The target is lachrymatory factor synthase from Aristolochia.

Target sequence: MAEKLAVAKWEGKASAKVLGVSADQIWSLLRDFAAIHKWIPNLDSSDIIEGESEKIGCVRFNAGPPLPGSQDPSYAKEKLIGMDPGHRSFTYQVLDNNIGFDYYVGTITVSPDGDDACTIHWSYEAEPMQGWTNEQILEYVALEVETMAKRMGEALKAE

Starting minibinder sequence: SALEEAFAYARLIKDDDGDSEGKREAVSILREVNPPQLSIVLEFRAELFDDEDAKRAAEKLREDGDPEEALEILEEN

Predicted complex (target, then binder):
Amino acid sequence: MAEKLAVAKWEGKASAKVLGVSADQIWSLLRDFAAIHKWIPNLDSSDIIEGESEKIGCVRFNAGPPLPGSQDPSYAKEKLIGMDPGHRSFTYQVLDNNIGFDYYVGTITVSPDGDDACTIHWSYEAEPMQGWTNEQILEYVALEVETMAKRMGEALKAE
Amino acid sequence: SALEEAFAYARLIKDDDGDSEGKREAVSILREVNPPQLSIVLEFRAELFDDEDAKRAAEKLREDGDPEEALEILEEN
Repeated sequence: MAEKLAVAKWEGKASAKVLGVSADQIWSLLRDFAAIHKWIPNLDSSDIIEGESEKIGCVRFNAGPPLPGSQDPSYAKEKLIGMDPGHRSFTYQVLDNNIGFDYYVGTITVSPDGDDACTIHWSYEAEPMQGWTNEQILEYVALEVETMAKRMGEALKAE
Repeated sequence: SALEEAFAYARLIKDDDGDSEGKREAVSILREVNPPQLSIVLEFRAELFDDEDAKRAAEKLREDGDPEEALEILEEN
């Protein structure tokens, strides 16, 4: 019954293509829940602090450098709330953090584009964040998925 | 908004290749965002376009917390 009618509805989706690698290759990197710091900027570390990696209910603690003007490292705890290896997809929810999220759920999915290319999709659902607009969050997510595609593609091709 | 224009900098300033007028225009836009947002934009620019000036500016901003010094790196180069 609890339609979240009072909950503001920011949502969006961005994607990036990776040439020369398969969806399974990208998924093998992406499914390692505590390796996210390798693939997106502004993270120094990611560690499982609750549960077991790749199991629903596990929580990763992501930490990055202090924001300018702050002495405290940036951080976010993120819980794995959905995992579908058959569709190369997982869903996470941001919990305790000091970077401004009140409610944010992200889903990352990898779809094949034949045998040697794939597309990474990153979608989100969130409540409005003070100081931002939904368009700005979408652009930020678009930049994150593009960075992920670049870094993962480079890492896989270097093997 | 200033942030939206700054994200456009992260993506599109490549058309101002070596052009000091384009860099000054981009810097004037970047001066209007707050330091955390500026840090985000510079990191993306450094990453996506291998922009050494953006990388140095981002590092300077992290070290000193002074956006004017970081922006000077962009203007001077």

All structures here were modelled, and any gain, loss or preservation of binding was assessed by computation rather than measured.

## Variant 1: Glu43 and Glu47

In the binder's third helix, Glu43 was changed to Val and Glu47 to Ala. Neither glutamate had assignable contacts, because the starting design could not be placed reliably on the target.

Predicted binding was greatly improved, and this variant became the working design. Val43 rested against the target's Pro41 and Asn42, and Ala47 against Pro41. Burying a charge costs favorable interactions with water, so compact nonpolar side chains probably suited this proline-bearing loop better, although their separate contributions are unknown.

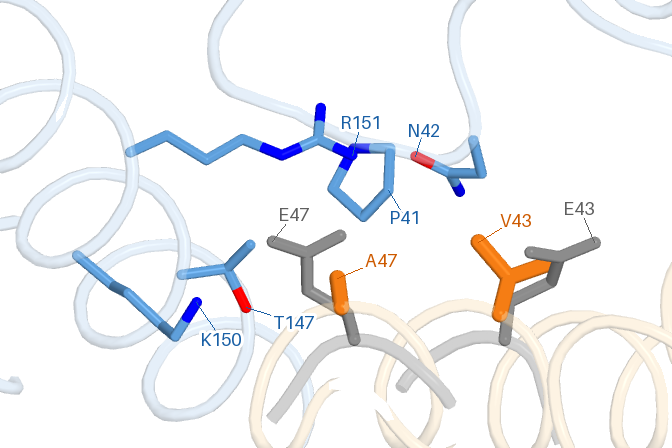
Glu43 to Val and Glu47 to Ala near the target's Pro41 and Asn42, with old side chains gray, new ones orange and target residues blue. Throughout, dashed lines are the polar contacts of just the one model drawn; the text counts only contacts that most of the models share.

## Variant 2: Ala10 and Phe44

The binder's Ala10 became Asp, and Phe44 became His. Ala10, in the first helix, had touched the target's Leu143. Phe44, in the third, had lain among the target's Pro41, Asn42, Tyr140, Leu143, Glu144 and Thr147.

The variant ranked far lower and was discarded. No dependable complex emerged. Both replacements added polarity beside Leu143, which may have disrupted a hydrophobic patch.

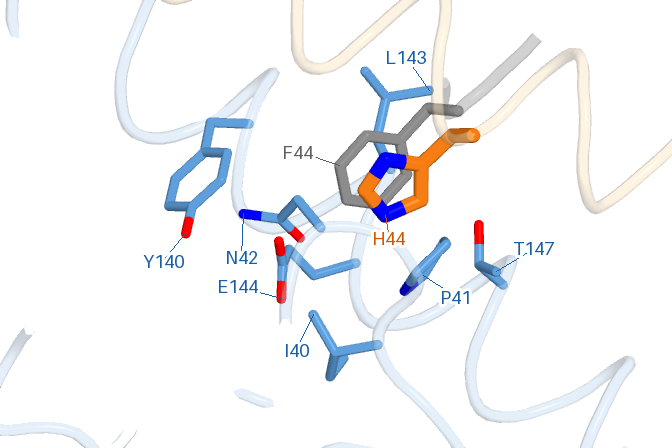
Phe44 to His, with the target's Pro41, Asn42, Tyr140, Leu143 and Thr147.

## Variant 3: Phe7 and Ala10

In the binder's first helix, Phe7 was replaced with Leu and Ala10 with Gly. Phe7 had spread across the target's Trp132, Gln136, Glu139, Tyr140 and Leu143, the last shared with Ala10.

The predicted effect was negative, so the working design stood. Leu7 reached only Gln136 and Glu139, Gly10 merely grazed Leu143, and the binder's Arg62 lost its salt bridge to the target's Asp44. The smaller side chains probably covered too little surface, and glycine also tends to destabilize helices.

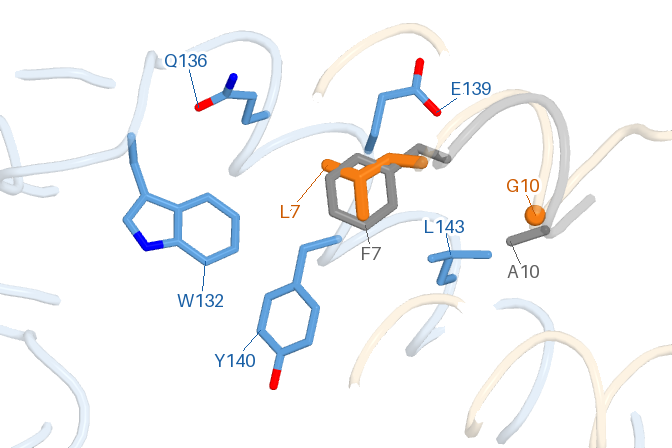
Phe7 to Leu and Ala10 to Gly, opposite the target's Trp132, Gln136, Glu139, Tyr140 and Leu143.

## Variant 4: Pro35 and Leu48

Pro35 to Gly was paired with Leu48 to Gln, both in the binder's third helix. Pro35 had met the target's Pro68, while Leu48 had leaned on its Glu146 and Thr147.

This pair was expected to reduce affinity sharply and was dropped. The binding geometry became uncertain, perhaps because glycine loosened the start of the helix or glutamine weakened a nonpolar contact farther along.

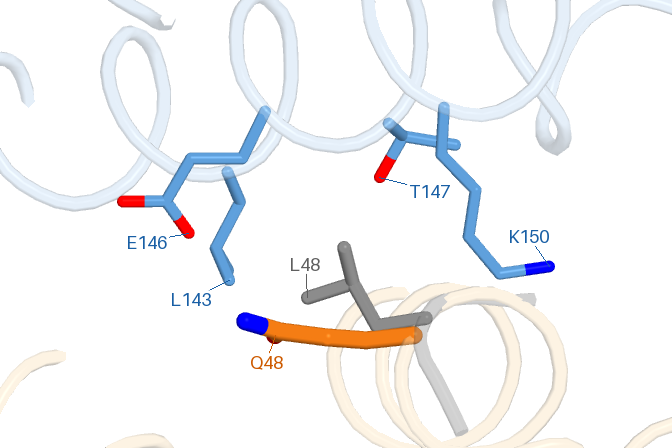
Leu48 to Gln, overlaid on the earlier pose near the target's Leu143, Glu146, Thr147 and Lys150.

## Variant 5: Ile40 and Leu48

The binder's Ile40 and Leu48 were each changed to Phe. Ile40 had nestled against the target's Trp132 and Tyr140, and Leu48 against Glu146 and Thr147.

By the score, the variant was far inferior and was not kept. It had no reliable placement. Both positions remained hydrophobic, which suggests that at least one could not accommodate a broad, rigid ring.

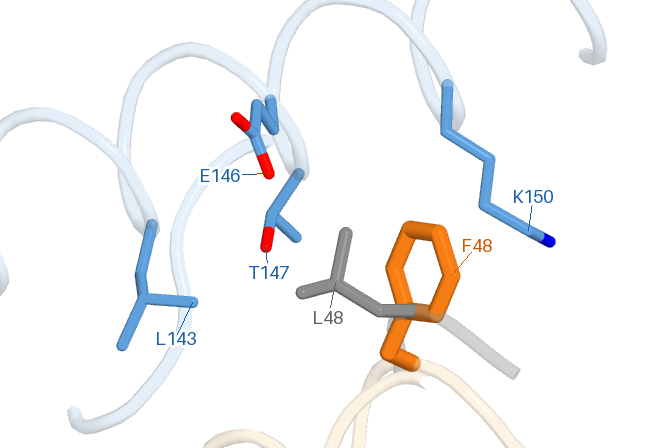
Leu48 to Phe, beside the target's Leu143, Glu146, Thr147 and Lys150.

## Variant 6: Ser1 and Phe44

The binder's Ser1 was replaced with Asp, and Phe44 with Gln. Ser1 had hydrogen-bonded to the target's Gln136, while Phe44 had spanned its Pro41 loop and Leu143 helix.

Predicted binding fell steeply, leaving the working design in place. The model could not settle on a complex. Glutamine lacks a flat nonpolar face, and Asp1 may also have been repelled by the target's nearby Glu135 and Glu139.

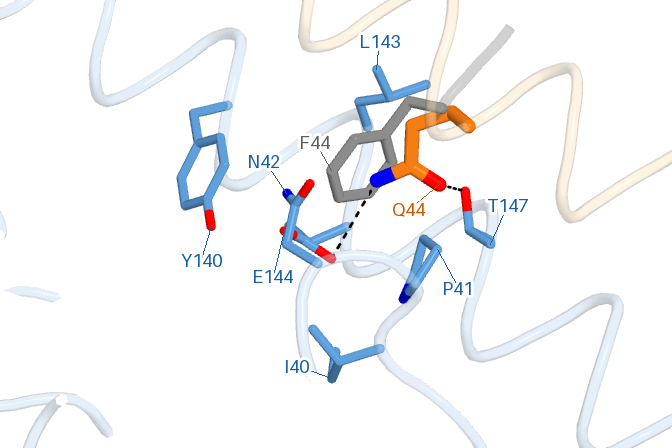
Phe44 to Gln, with the target's Pro41, Asn42, Tyr140, Leu143 and Thr147.

## Variant 7: Glu4, Arg11, Lys14 and Arg62

The binder's Glu4, Arg11 and Arg62 all became Ala, and Lys14 became Arg. Glu4 had skimmed the target's Glu135, Gln136 and Glu139. Arg11 had touched the target's Leu143, hydrogen-bonded to the Glu139 backbone and formed a salt bridge with Glu146. Lys14 had no lasting contact. Arg62, in the fourth helix, had paired with the target's Asp44 and rested on Pro65.

The predicted effect was positive, and all four replacements entered the working design. Ala4 settled against Glu139, Ala11 only brushed Leu143, and Arg14 remained free. Ala62 met the target's Pro66 and formed backbone hydrogen bonds with its Gly69 and Ser70.

Elsewhere, the binder's Ser1 bonded to Glu139, Asn34 bonded to the backbone of the target's Gly131, and Gln37 reached Trp132. Phe7 left Trp132 and Gln136, and Ala10 left Leu143. Less charge repulsion at position 4 and a closer backbone approach at 62 may together have outweighed the lost salt bridges.

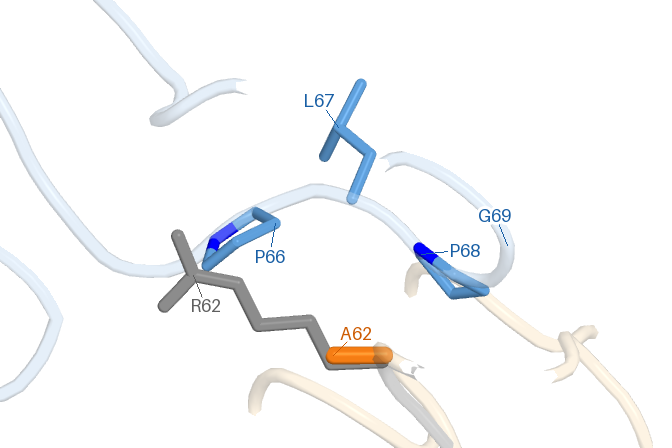
Arg62 to Ala near the target's Pro66, Leu67, Pro68 and Gly69, with the old binder overlaid on the new pose.

## Variant 8: Val27, Asn34, Ala47 and Ala62

This variant combined Val27 to Ile, Asn34 to Thr, Ala47 to Glu and Ala62 to Arg. Val27 had no persistent partner. Asn34 had bonded to the target's Gly131, Ala47 had touched its Pro41, and Ala62 had held its loop at Pro66, Gly69 and Ser70.

It ranked much lower and was set aside. Ile27 made no stable contact, and Thr34 only grazed Gly131. Glu47 met the target's Thr147 and formed a salt bridge with Arg151, while Arg62 touched Pro65 without the backbone bonds. The binder's Ser1 and Ala4 also lost Glu139. The new salt bridge apparently could not compensate for these losses.

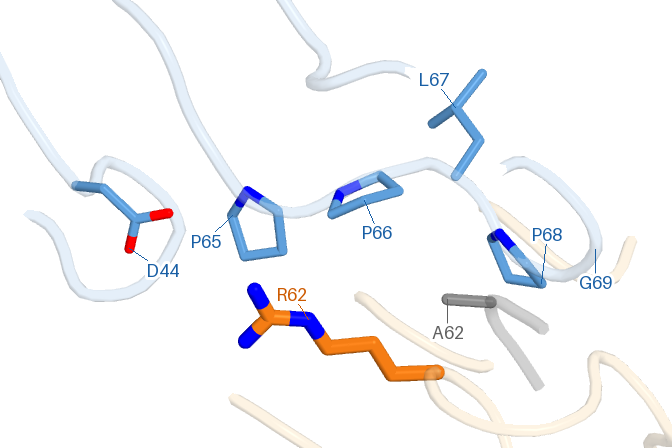
Ala62 to Arg, near the target's Asp44 and its loop from Pro65 to Gly69.

## Variant 9: Phe44 and Ala47

Leu replaced both Phe44 and Ala47 in the binder. Phe44 had contacted the target's Pro41, Asn42, Tyr140, Leu143 and Thr147, and Ala47 had also touched Pro41.

The predicted effect was strongly negative, and neither replacement was retained. No trustworthy pose was found. Hydrophobicity alone seemed insufficient: leucine may have filled the ring's site poorly or crowded the space at 47.

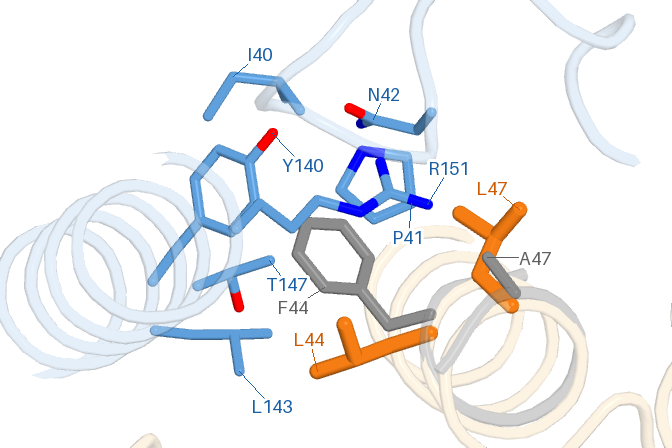
Phe44 to Leu and Ala47 to Leu, overlaid on the earlier pose near the target's Pro41, Asn42, Leu143 and Thr147.

## Variant 10: Leu3 and Leu61

The binder's Leu3 became His, and Leu61 became Phe. Leu3 had lain against the target's Gln136. Leu61 had touched its Pro68 and made a backbone hydrogen bond with Gly69.

Expected affinity was much reduced, so the variant was abandoned. Its position on the target was unresolved. Either ring could have disturbed a fit suited to leucine, with Phe61 possibly pushing the paired backbones apart.

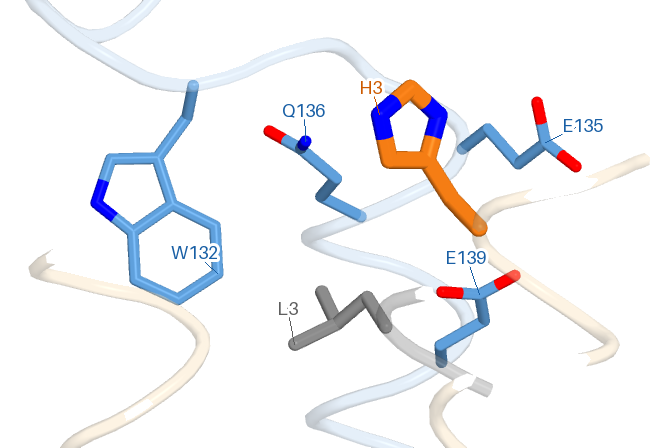
Leu3 to His, beside the target's Trp132, Glu135, Gln136 and Glu139.

## Variant 11: Pro36 and Ala62

Pro36 to Lys accompanied Ala62 to Ser. The binder's Pro36 had only brushed the target's Pro68, whereas Ala62 had touched Pro66 and bonded to the Gly69 and Ser70 backbone.

The variant proved far inferior by the score and went no further. It yielded no convincing complex. A charge at 36 or a hydroxyl at 62 may have been unwelcome beside this largely nonpolar loop.

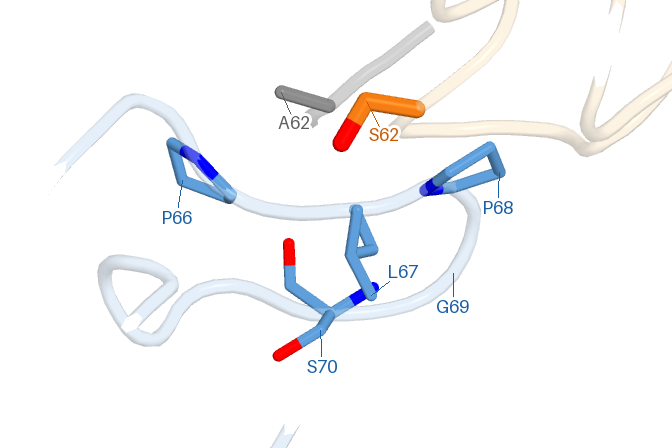
Ala62 to Ser, with the target's loop from Pro66 to Ser70.

## Variant 12: Ser1, Ala4, Leu12 and Phe44

The binder replacements were Ser1 to Gly, Ala4 to Ser, Leu12 to Phe and Phe44 to Tyr. Ser1 and Ala4 had engaged the target's Glu139, Leu12 had touched its Lys150, and Phe44 had occupied the site between Pro41 and Leu143.

Predicted binding was greatly reduced, and the working design was retained. Gly1 and Phe12 had no steady partners, and Ser4 scarcely reached Glu139. Tyr44 preserved the phenylalanine's contacts and added the target's Glu144, so the weakened grip around the first helix was the likelier cause.

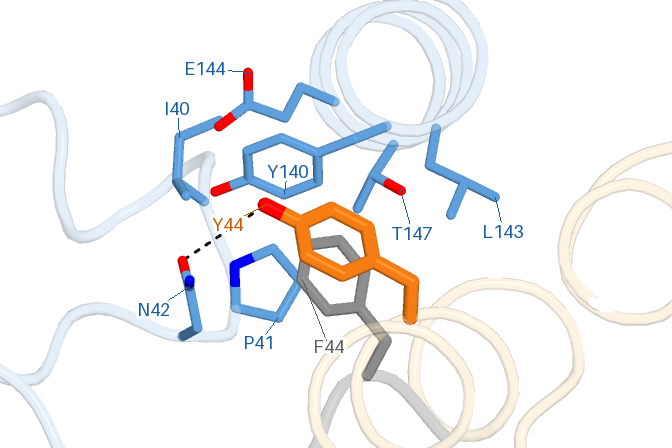
Phe44 to Tyr, among the target's Pro41, Asn42, Tyr140, Leu143, Glu144 and Thr147.

## Variant 13: Phe44 and Leu48

The binder's Phe44 was changed to Asn and Leu48 to Lys. Phe44 had bridged the target's Pro41 loop and Leu143 helix, while Leu48 now only skimmed its Thr147 and Arg151.

This variant ranked far below the working design and was rejected. It could not be docked with confidence. Asparagine probably left the ring's site underfilled, and lysine may have been repelled by the target's Lys150 and Arg151.

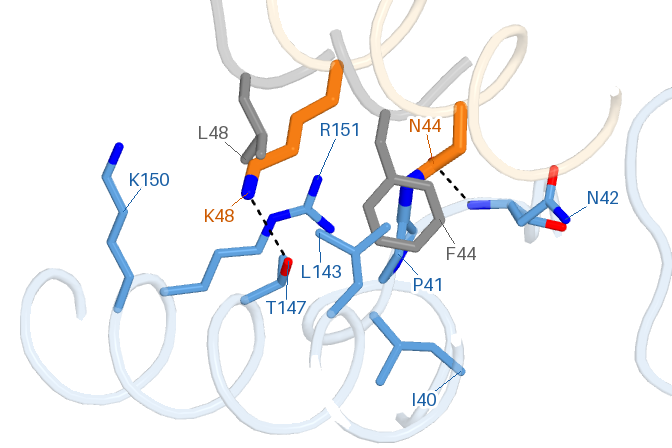
Phe44 to Asn and Leu48 to Lys, near the target's Pro41, Leu143, Thr147, Lys150 and Arg151.

## Variant 14: Leu12, Phe44, Ala47 and Ala62

Leu12 to Glu, Phe44 to Tyr, Ala47 to Asp and Ala62 to Gly were made together. In the working design, Leu12 had met the target's Lys150, Phe44 its Pro41 and Leu143 site, Ala47 its Pro41, and Ala62 its Pro66 loop.

The combination was expected to reduce affinity greatly and was not adopted. No clear binding mode remained. Asp47 returned an acid to the vicinity of Pro41, and Gly62 removed the methyl group near Pro66. Both were plausible liabilities, but the cause could not be isolated.

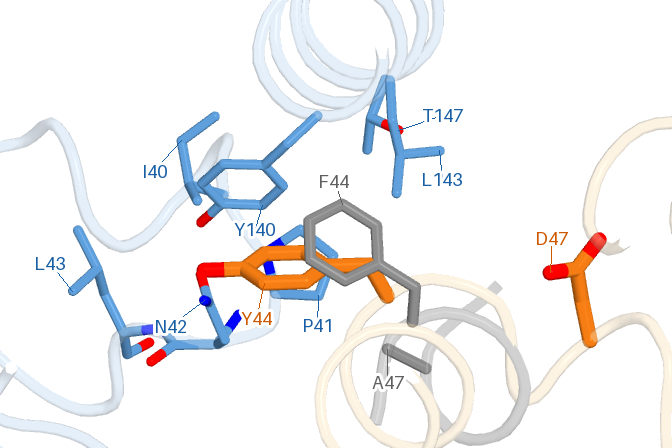
Phe44 to Tyr and Ala47 to Asp, overlaid on the earlier pose near the target's Pro41, Asn42, Tyr140 and Leu143.

## Variant 15: Asn34, Pro35, Ala62 and Asp64

The binder's Asn34 became Asp, Pro35 became Leu, Ala62 became Met and Asp64 became Glu. Asn34 had bonded to the target's Gly131 backbone, and Pro35 had touched its Pro68. Ala62 had lain against the same loop, where Asp64 grazed Gly69.

A large negative effect was predicted, and the replacements were discarded. The pose was indeterminate. Aspartate cannot donate a side-chain hydrogen bond as asparagine does, and the longer side chains may have crowded the target's loop.

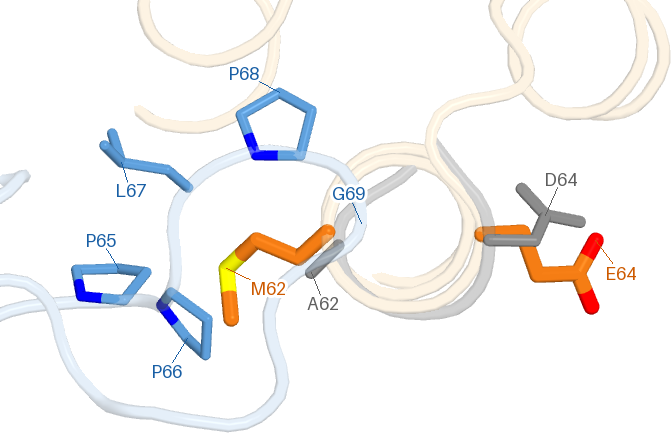
Ala62 to Met and Asp64 to Glu, overlaid on the earlier pose beside the target's loop from Pro65 to Gly69.

## Variant 16: Ser1, Pro36, Phe44 and Ala62

Ser1 and Pro36 of the binder were each replaced with Tyr, Phe44 with His and Ala62 with Ser. Ser1 had bonded to the target's Glu139, and Pro36 had brushed its Pro68. Phe44 had sat between the target's Pro41 and Leu143, and Ala62 had bonded to its Gly69 and Ser70.

By the score, the result was much inferior, and the working design stayed. Tyr36 reached the target's Leu67, Ile99 and Trp132, while His44 hydrogen-bonded to Asn42, Thr147 and the Leu143 backbone. However, His44 lost Tyr140, Tyr1 had no steady partner, and neither Ser62 nor the binder's Leu61 kept the backbone bonds. Those losses probably outweighed the added contacts.

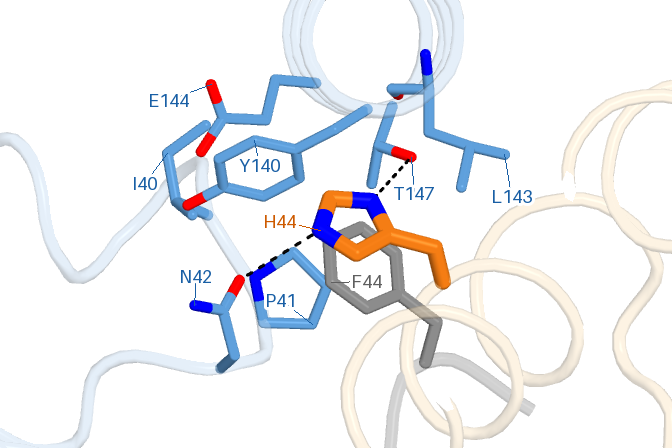
Phe44 to His, with the target's Pro41, Asn42, Leu143, Glu144 and Thr147.

## Variant 17: Leu3, Pro35, Phe44 and Ala62

This variant carried Leu3 to Ile, Pro35 to Asn, Phe44 to Arg and Ala62 to Leu. Leu3 had touched the target's Gln136, Pro35 its Pro68, Phe44 the site around Pro41 and Leu143, and Ala62 the Pro66 loop.

Predicted binding dropped heavily, and nothing was carried forward. The model offered no credible arrangement. Charge in the ring's site and extra bulk at 62 were likely difficulties, though the other replacements could have contributed.

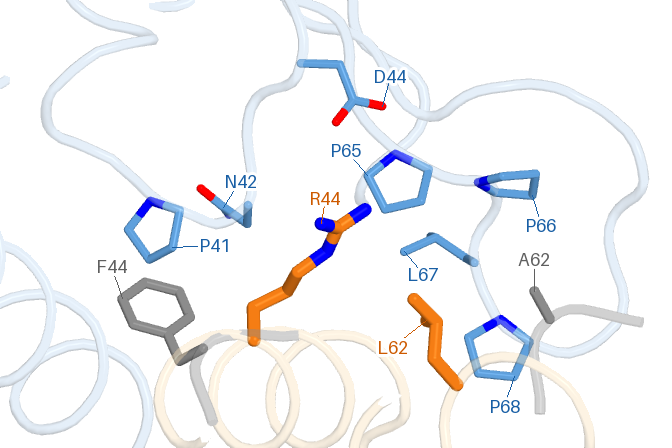
Phe44 to Arg and Ala62 to Leu, near the target's Pro41, Asn42, Asp44 and Pro65 to Pro68.

## Variant 18: Pro36 and Phe44

The binder's Pro36 was changed to Gln and Phe44 to Tyr. Pro36 had made only glancing contact with the target's Pro68, while Phe44 had touched its Pro41, Asn42, Tyr140, Leu143 and Thr147.

The pair was expected to enhance affinity, and this variant became the working design. Gln36 hydrogen-bonded to the target's Trp132 and the Ile99 backbone. Tyr44 kept the ring's contacts except for Tyr140. Glutamine's new bonds offered the likelier explanation, but neither replacement was tested alone. Tyr44's presence here also suggested that its companion replacements had hurt variants 12 and 14.

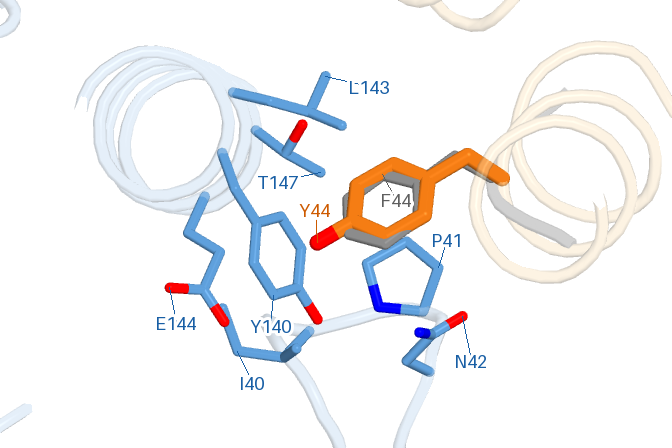
Phe44 to Tyr, with the target's Pro41, Asn42, Tyr140, Leu143 and Thr147.

## Variant 19: Phe7 and Glu25

The binder's Phe7 became Leu, and Glu25 became Arg. Phe7 had covered the target's Glu139, Tyr140 and Leu143. Glu25, in the second helix, had no regular contact with the target.

The variant ranked lower and was not kept. Leu7 retained Glu139 and Leu143 but lost Tyr140, and Arg25 found no steady partner. The binder's Tyr44 exchanged the target's Asn42 for Tyr140, Leu3 reached Trp132, and the Ala4 backbone bonded to Glu139. As in variant 3, leucine seemed to cover this surface less well, although an indirect effect of Arg25 remained possible.

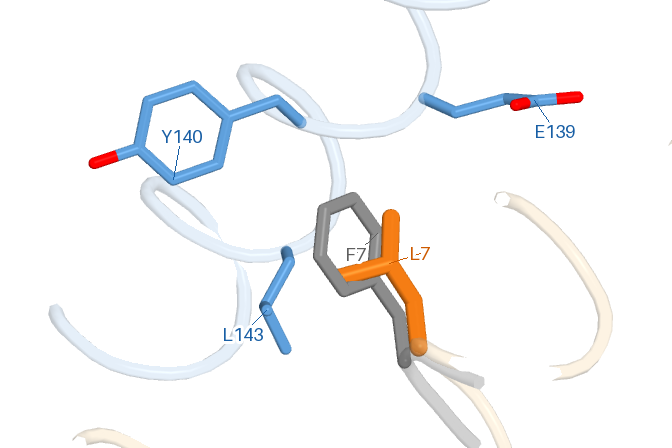
Phe7 to Leu, opposite the target's Glu139, Tyr140 and Leu143.

## The resulting design and the target's preferences

Variant 18 was the best design overall. It ranked far above the start and had a confidently modelled interface. It carried Glu4 to Ala, Arg11 to Ala, Lys14 to Arg, Pro36 to Gln, Glu43 to Val, Phe44 to Tyr, Glu47 to Ala and Arg62 to Ala.

Final sequence: SALAEAFAYAALIRDDDGDSEGKREAVSILREVNPQQLSIVLVYRAALFDDEDAKRAAEKLAEDGDPEEALEILEEN

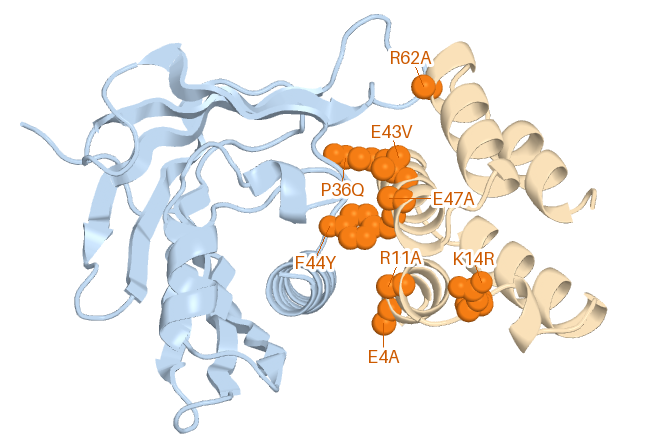
The whole final complex, with the target pale blue, the binder pale orange and side chains that differ from the start as orange spheres.

The predictions favored a nonpolar center on the binder's third helix. This comprised Ile40 against the target's Trp132 and Tyr140, Val43 against Asn42 and Pro65, and Phe or Tyr at 44 between Pro41 and Leu143, with a small Ala at 47 and Leu at 48. On the first helix, they favored an aromatic Phe7 over the target's Tyr140 and Leu143, with Leu3 at Gln136 and Ser1 and a small Ala4 at Glu139.

Around this center, the favored design used neutral amides: Asn34 for the target's Gly131 backbone, Gln36 for Ile99 and Trp132, and Gln37 for Gln136. The binder's Pro35, Ser39 and Leu61 met the target's Pro68, while Leu61 and Ala62 paired with that loop's backbone.

Since replacements always came in groups, the cautions applied to combinations. The predictions disfavored designs with acids at binder positions 43 or 47, anything tried other than Phe or Tyr at 44, Leu at 7, added rings at 40, 48 or 61, or the loss of Pro35 or Ala62. Extra salt bridges or hydrogen bonds did not rescue variants that gave up the close backbone fit.